Interviewer: What is the target?

Designer: An ArsR-type helix-turn-helix domain protein from candidate-phyla bacteria. The binder is a nanobody, and the site is a mostly helical surface with neighbouring loops.

Interviewer: The target sequence is MNNLQLHEQYLKVLASKKRLHILLYLRRNKLATVNELADAIDLKKQATSKHLRILRLAKIVKPNKKGLFVKYRLALPQEKMVRQVLSVIQ

The starting nanobody is QVQLVESGGGLVQAGGSLRLSCAASGITFRSAHSAWYRQDPGKQRALVARISIFGSIYYDDSVKGRFTISRDNAKNTVHLQMNSLKPEDTAVYYCNAASLALNAEYWGQGTQVTVSS

The predicted pose of the binder on its target:
């Protein structure tokens, strides 16, 4: 409930190699389906979808329907903490 | 059980104002991302304004300078002050909350805003 608890929650969302990999991929490629992300981060679709749900509920990524597929992108506007973490990592 | 209840919609003349309110039970807005969406017939819900758990605020370009989102943590409410209303602002407006702690996203039932010319 306090400010430190809220920041801890958000930092835990970012404390995942696989979730950071998703975010870097989306920064580079703009849009991706679950299958494209799963392939890029070397995970099964179900596990990738669970990571994407965490990122979506944190409003770090957003889904967009593109024809028959749902594609994910980095949310805009992006939280300052997320922008700063991504600027520090490649 | 989580409930979001919108109020404050109605009919108003162009140039007028409305204040939408969203009261929550079973979820705390302090710990959730909150937003107002609108829905036009036959379209998906579109983001109007968002306030993050950190207090960061976003507005769609069409409402910047006219609408203000705010959160009252003590009353557990989120508001949308809608000023300088135009006929094109006519839509059903929905309150939305997303919670990592509850692992879910919630929607209210919607409230109609109608702006007559």
């Amino acid at each position: 409930m306090n400010n430190l608890q809220l920041h801890e929650q958000y930092l835990k969302v970012l404390a995942s190699k696989k979730r950071l990999h998703i975010l870097l991929y989306l920064r580079r490629n703009k849009l991706a389906t679950v299958n494209e992300l799963a392939d890029a981060i070397d995970l099964k679709k179900q596990a990738t979808s669970k990571h994407l749900r965490i990122l979506r509920l944190a409003k770090i990524v957003k889904p967009n329907k593109k024809g028959l597929f749902v594609k994910y992108r980095l949310a805009l506007p992006q939280e300052k903490m997320v922008r700063q973490v991504l600027s520090v990592i490649q | 059980q989580v409930q979001l209840v919108e109020s404050g919609g109605g009919l108003v003349q162009a140039g007028g104002s409305l204040r939408l309110s969203c009261a929550a039970s079973g979820i705390t807005f302090r710990s959730a991302h909150s937003a107002w969406y609108r829905q036009d017939p036959g379209k998906q819900r579109a983001l109007v304004a968002r306030i993050s758990i950190f207090g960061s605020i976003y507005y769609d370009d069409s409402v910047k300078g006219r609408f203000t989102i705010s959160r009252d943590n003590a009353k557990n409410t989120v508001h949308l002050q809608m000023n300088s209303l135009k006929p094109e602002d006519t839509a059903v407006y929905y309150c939305n909350a997303a919670s990592l702690a509850l692992n879910a996203e919630y929607w209210g039932q919607g409230t109609q805003v109608t702006v007559s010319s």

How should I read the results?

Designer: Every structure and binding verdict here is computed, not measured. Numbering runs sequentially along each chain, without an antibody scheme. Each candidate adds substitutions to the incumbent, the best design so far.

Interviewer: Is Y58P/L100R a downgrade from the starting design?

Designer: Yes, a large predicted downgrade, with no reliable pose. The binder's CDR2 Tyr58 rests on target Pro77, and its CDR3 Leu100 fills a largely nonpolar patch around target Val13, Leu57 and Ala58. Burying charge there could be costly, as could proline's backbone constraint.

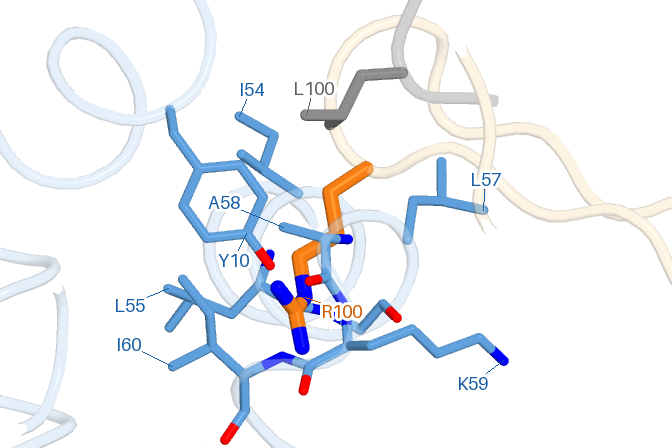
L100R overlaid on the earlier pose near target Tyr10, Leu57 and Ala58, with old side chains gray, new ones orange and target residues blue. The close-ups each come from a single predicted structure, whose polar contacts are dashed; some don't hold up in repeat predictions, and the text doesn't count them.

Interviewer: What happens to affinity with H33F/S56W?

Designer: Predicted affinity holds steady. In CDR1, Phe33 keeps histidine's packing on target Tyr10, Ala58 and Lys59 but cannot make its hydrogen bonds. Binder positions 52 and 56 lose theirs to target Glu79. New packing by binder Arg50 and Leu100 may compensate.

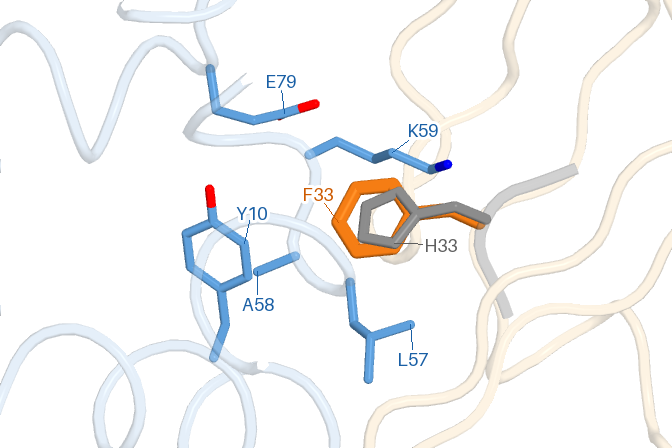
H33F beside target Tyr10, Ala58 and Lys59.

Interviewer: Should I expect S31Y/A98P to boost binding?

Designer: No, expect a steep decline, with no convincing modelled complex. Binder Ser31 only grazes target Met1 and Leu6, as Ala98 does target Leu57 and Lys59. Tyrosine may crowd the edge, or proline may distort CDR3.

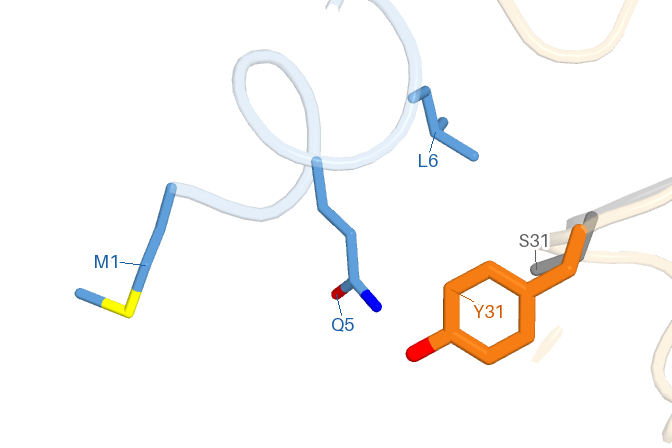
S31Y near target Met1, Gln5 and Leu6.

Interviewer: What does R30E/A104L do to the strength of the complex?

Designer: It weakens it greatly in the prediction, leaving the pose uncertain. Binder Arg30 brushes the target's N-terminus, and Ala104 brushes target Arg53 and Leu57. Such light contacts don't explain the loss.

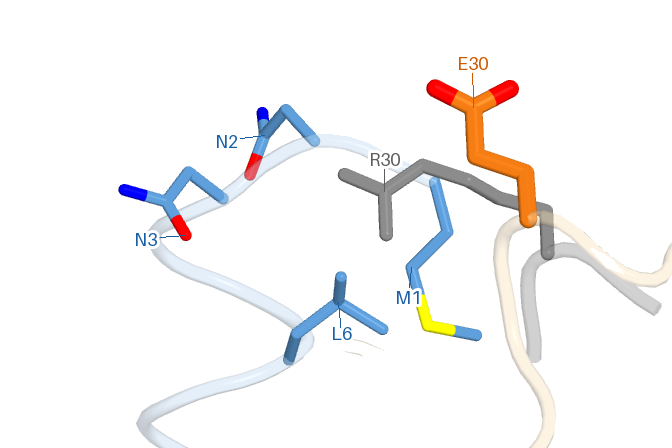
R30E near target Met1, Asn2 and Leu6.

Interviewer: Would S31N/A104G be a step down?

Designer: No, a predicted upgrade, and it becomes the incumbent. Binder Asn31 still skims target Leu6, and Gly104 stays near target Arg53 and Leu57. No new contact explains the gain, though glycine may let CDR3 settle more comfortably.

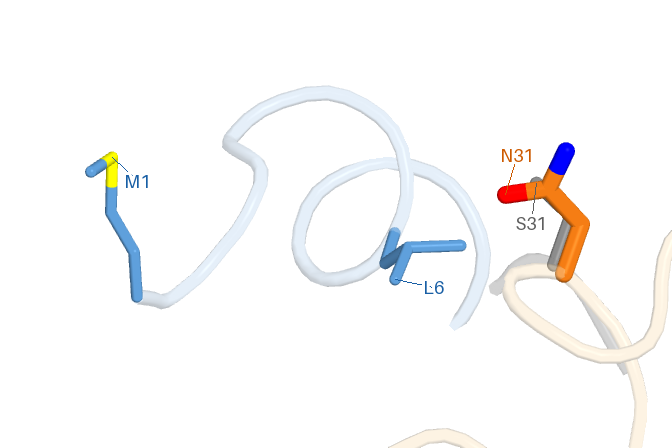
S31N beside target Met1 and Leu6.

Interviewer: How does affinity respond to L100Q/E105Y?

Designer: Computed affinity falls sharply, and no dependable pose emerges. Binder Glu105 forms salt bridges with target Arg56 and Lys59, which neutral tyrosine cannot replace. Glutamine also brings a polar amide to Leu100's greasy patch. Either could be responsible.

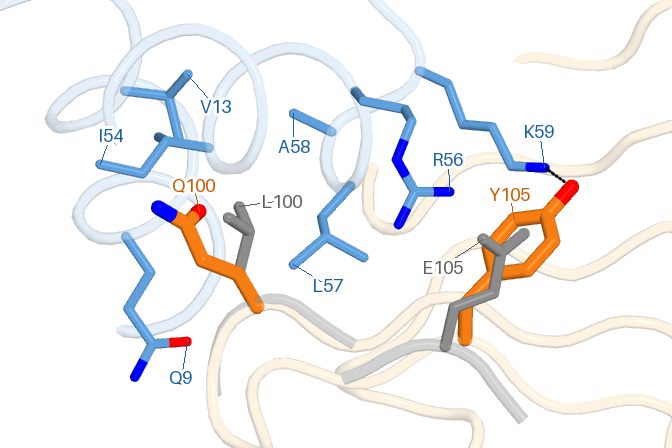
L100Q/E105Y near target Val13, Arg56, Leu57 and Lys59.

Interviewer: Is a boost likely from L100I/N103G?

Designer: No, expect no change, so the incumbent stays. Binder Ile100 keeps the packing on target Gln9, Tyr10, Val13 and Ala58, giving up Ile54 and Leu57. Gly103 loses asparagine's side-chain hydrogen bond to target Arg53 but keeps the backbone one, which may suffice.

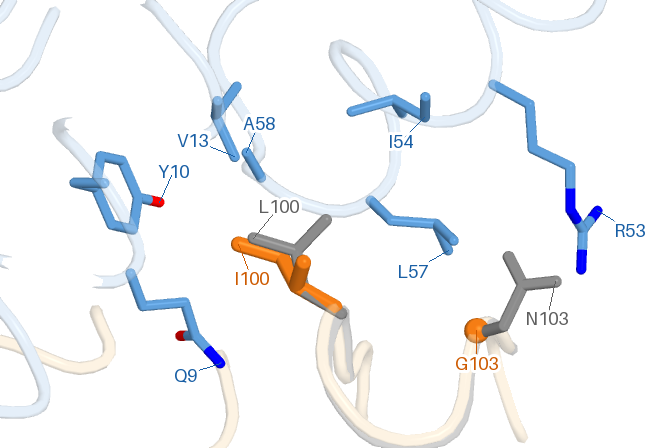
L100I/N103G near target Tyr10, Val13, Arg53 and Ala58.

Interviewer: What does I53S/E105W do to the complex?

Designer: The prediction is a much weaker complex, without a credible pose. Binder Ile53 packs against target Leu6 and Tyr10, a surface that small, polar serine would cover poorly. Tryptophan removes Glu105's charge pairing. Both substitutions plausibly hurt.

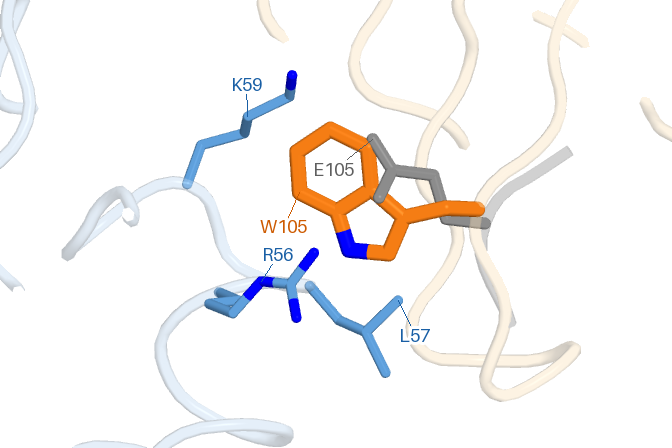
E105W beside target Arg56, Leu57 and Lys59.

Interviewer: Should H33E/L100N count as a downgrade?

Designer: Yes, a severe one in the model, which finds no settled pose. Binder His33 hydrogen-bonds to target Tyr10 and the Ala58 backbone, and Leu100 packs against those same residues. A carboxylate and an amide there probably shed water at too high a cost.

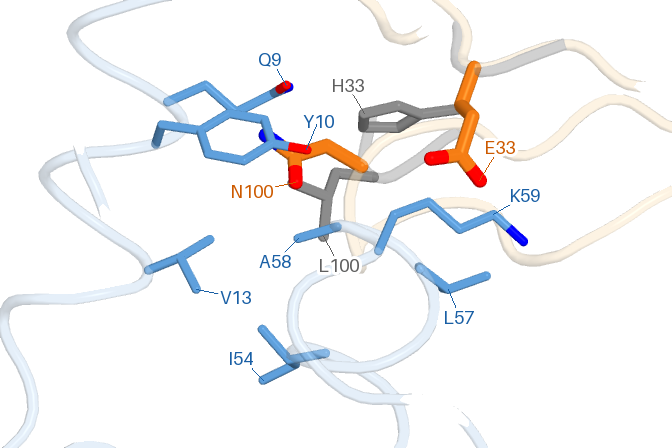
H33E/L100N overlaid on the earlier pose near target Tyr10, Val13 and Ala58.

Interviewer: Where does affinity go with F54R/Y58L?

Designer: Predicted affinity drops steeply, and the placement is unresolved. Binder Phe54 lies against target Leu6, His7, Tyr10 and Glu79, while Tyr58 covers target Pro77. Arginine could in principle pair with Glu79, but losing both rings' flat packing surfaces may matter more.

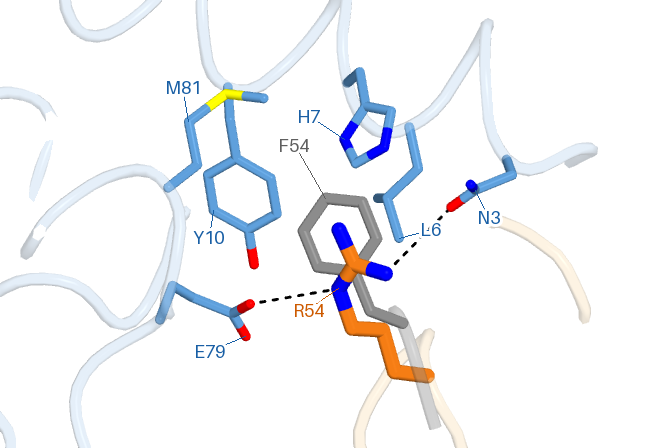
F54R near target Leu6, His7, Tyr10 and Glu79.

Interviewer: Should I expect stronger binding from H33F/N103G?

Designer: Yes, a boost is predicted, making this the incumbent. Binder Phe33 trades hydrogen bonds for packing across target Tyr10, Ala58 and Lys59, and Gly103 retains the backbone bond to target Arg53. Binder Arg50 now leans on Lys59 despite their like charges. Each substitution appeared earlier in a neutral pair, so neither earns sole credit.

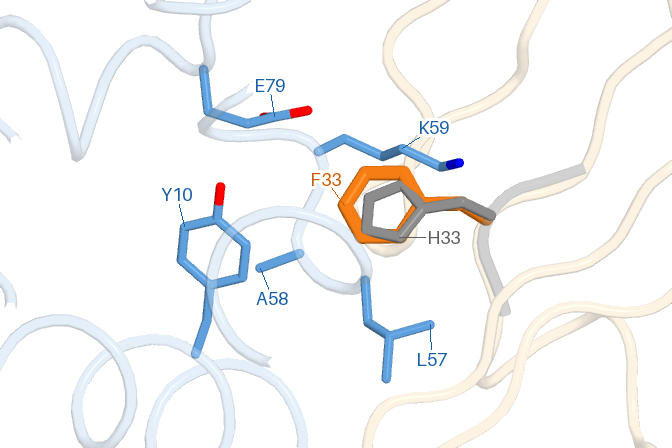
H33F against target Tyr10, Ala58 and Lys59.

Interviewer: How does R50Y/S52F affect the complex?

Designer: It weakens it greatly, by prediction. Binder Tyr50 removes the like-charge pairing and packs on target Lys59 and Pro77. Phe52 reaches target Pro77, Gln78 and Glu79, where serine hardly touches Glu79. Those contacts look helpful and don't explain the result.

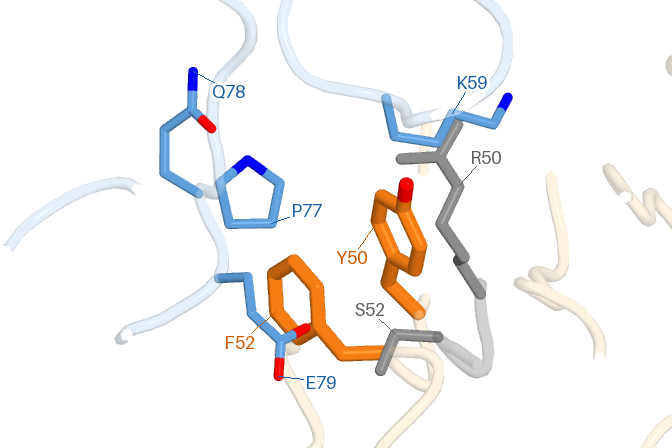
R50Y/S52F near target Lys59, Pro77, Gln78 and Glu79.

Interviewer: Is A98P/A101L a downgrade from the incumbent?

Designer: Yes, a large predicted one, with no trustworthy pose. Both CDR3 alanines make only glancing contact, Ala101 with target Met1 and Gln9. Both candidates containing Pro98 fare badly, which suggests backbone strain, though neither isolates it.

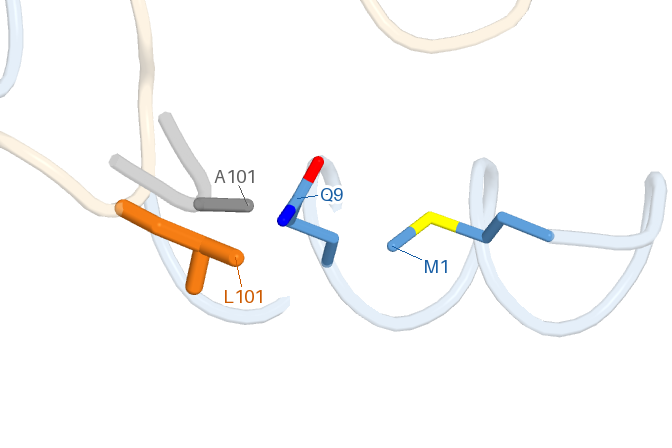
A101L overlaid on the earlier pose near target Met1 and Gln9.

Interviewer: What happens to affinity with A98S/G104Q?

Designer: Modelled affinity stays level, and the pair is not kept. Binder Ser98 adds a hydrogen bond to the backbone of target Leu57, while Gln104, like glycine, only skims target Arg53 and Leu57. The new bond may merely replace one to water.

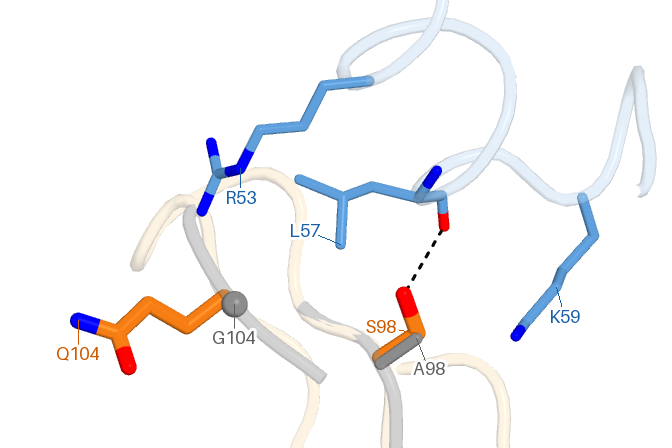
A98S/G104Q near target Arg53, Leu57 and Lys59.

Interviewer: Might R30Y/L100Y boost binding?

Designer: No, expect a decline. Binder Tyr100 keeps leucine's packing and adds hydrogen bonds to the backbone of target Leu6 and Tyr10, while Tyr30 gains packing on Leu6. The contacts don't account for the loss, although the larger ring may fit awkwardly.

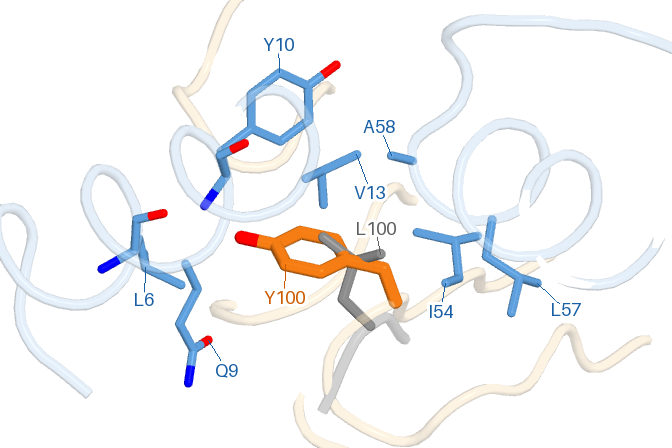
L100Y among target Leu6, Tyr10, Val13 and Leu57.

Interviewer: And the strength of the complex with A98S/G104L?

Designer: It is predicted to weaken. Binder Ser98 again bonds to target Leu57, and Leu104 gains no real packing. Only position 104 differs from the neutral A98S/G104Q, so leucine suits it less than glutamine, perhaps because the side chain stays exposed to water.

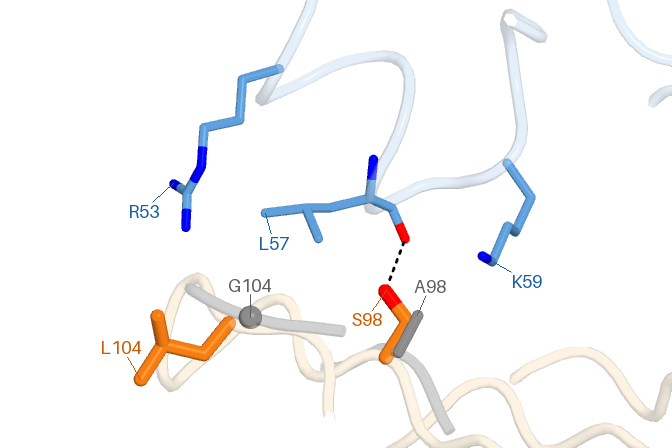
A98S/G104L near target Arg53, Leu57 and Lys59.

Interviewer: Should S34T/L100I be considered a downgrade?

Designer: No, a predicted upgrade, and the new incumbent. Binder Ile100 holds target Gln9, Tyr10, Val13 and Ala58 but releases Leu57. Position 34 has no lasting target contact before or after. Threonine might support the loops from within, but the contacts leave the gain unexplained.

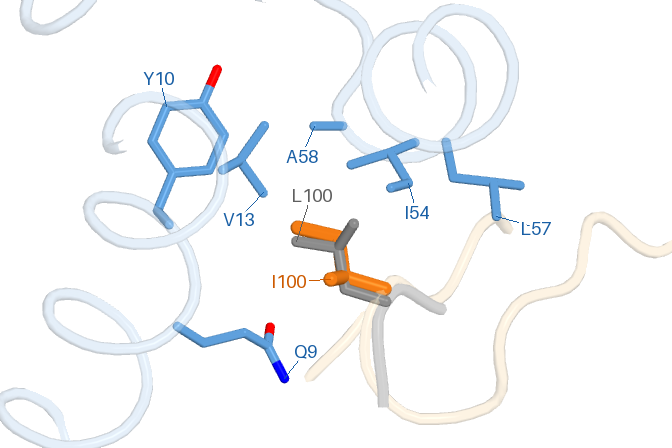
L100I among target Gln9, Tyr10, Val13 and Ala58.

Interviewer: What happens to affinity with F29L/S56N?

Designer: Predicted affinity holds, so the incumbent stands. Binder position 29 stays off the interface. Asn56 gains a hydrogen bond to target Glu79, and binder Arg30 one to the target's Met1 backbone, but binder Phe54 slips off target Leu6. These may cancel.

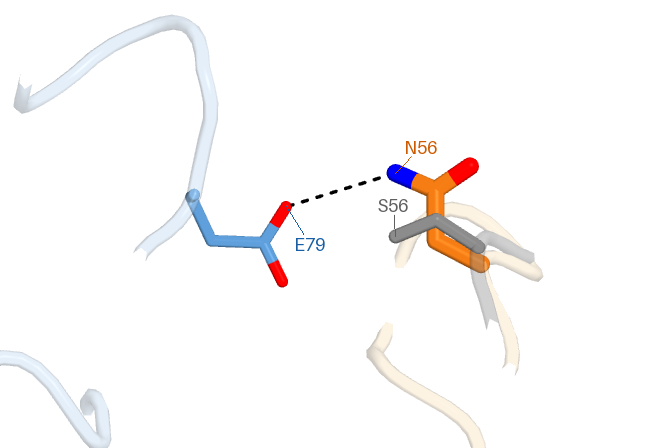
S56N beside target Glu79.

Interviewer: Which design comes out best?

Designer: The one carrying S31N/H33F/S34T/L100I/N103G/A104G. It is predicted to bind far better than the start, with moderate confidence in its interface.

Its sequence is QVQLVESGGGLVQAGGSLRLSCAASGITFRNAFTAWYRQDPGKQRALVARISIFGSIYYDDSVKGRFTISRDNAKNTVHLQMNSLKPEDTAVYYCNAASIALGGEYWGQGTQVTVSS

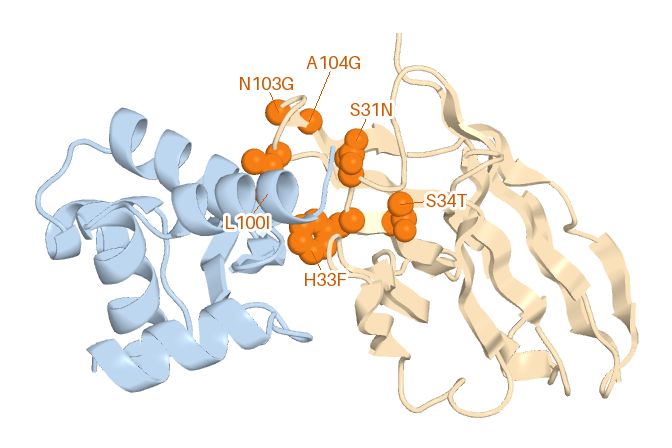
The final complex, with the target pale blue, the binder pale orange and side chains that differ from the start as orange spheres.

Interviewer: What does this target want from a binder?

Designer: The predictions favor nonpolar packing around target Tyr10, supplied by binder Phe33, Ile53, Phe54 and an aliphatic isoleucine or leucine at 100. Around that core, binder Tyr58 covers target Pro77, Asn31 rests on target Met1 and Leu6, and acidic Glu105 pairs with target Arg56 and Lys59. Glycines suit binder positions 103 and 104, with the backbone at 103 holding target Arg53.

Because substitutions come in pairs, most cautions are tentative. The predictions argue against charged or amide side chains at binder position 100, stripping the CDR2 packing residues, losing the acid at 105, proline at 98, leucine at 104, and aromatics at 50 and 52 together. Extra contacts or hydrogen bonds are no guarantee of better predicted binding.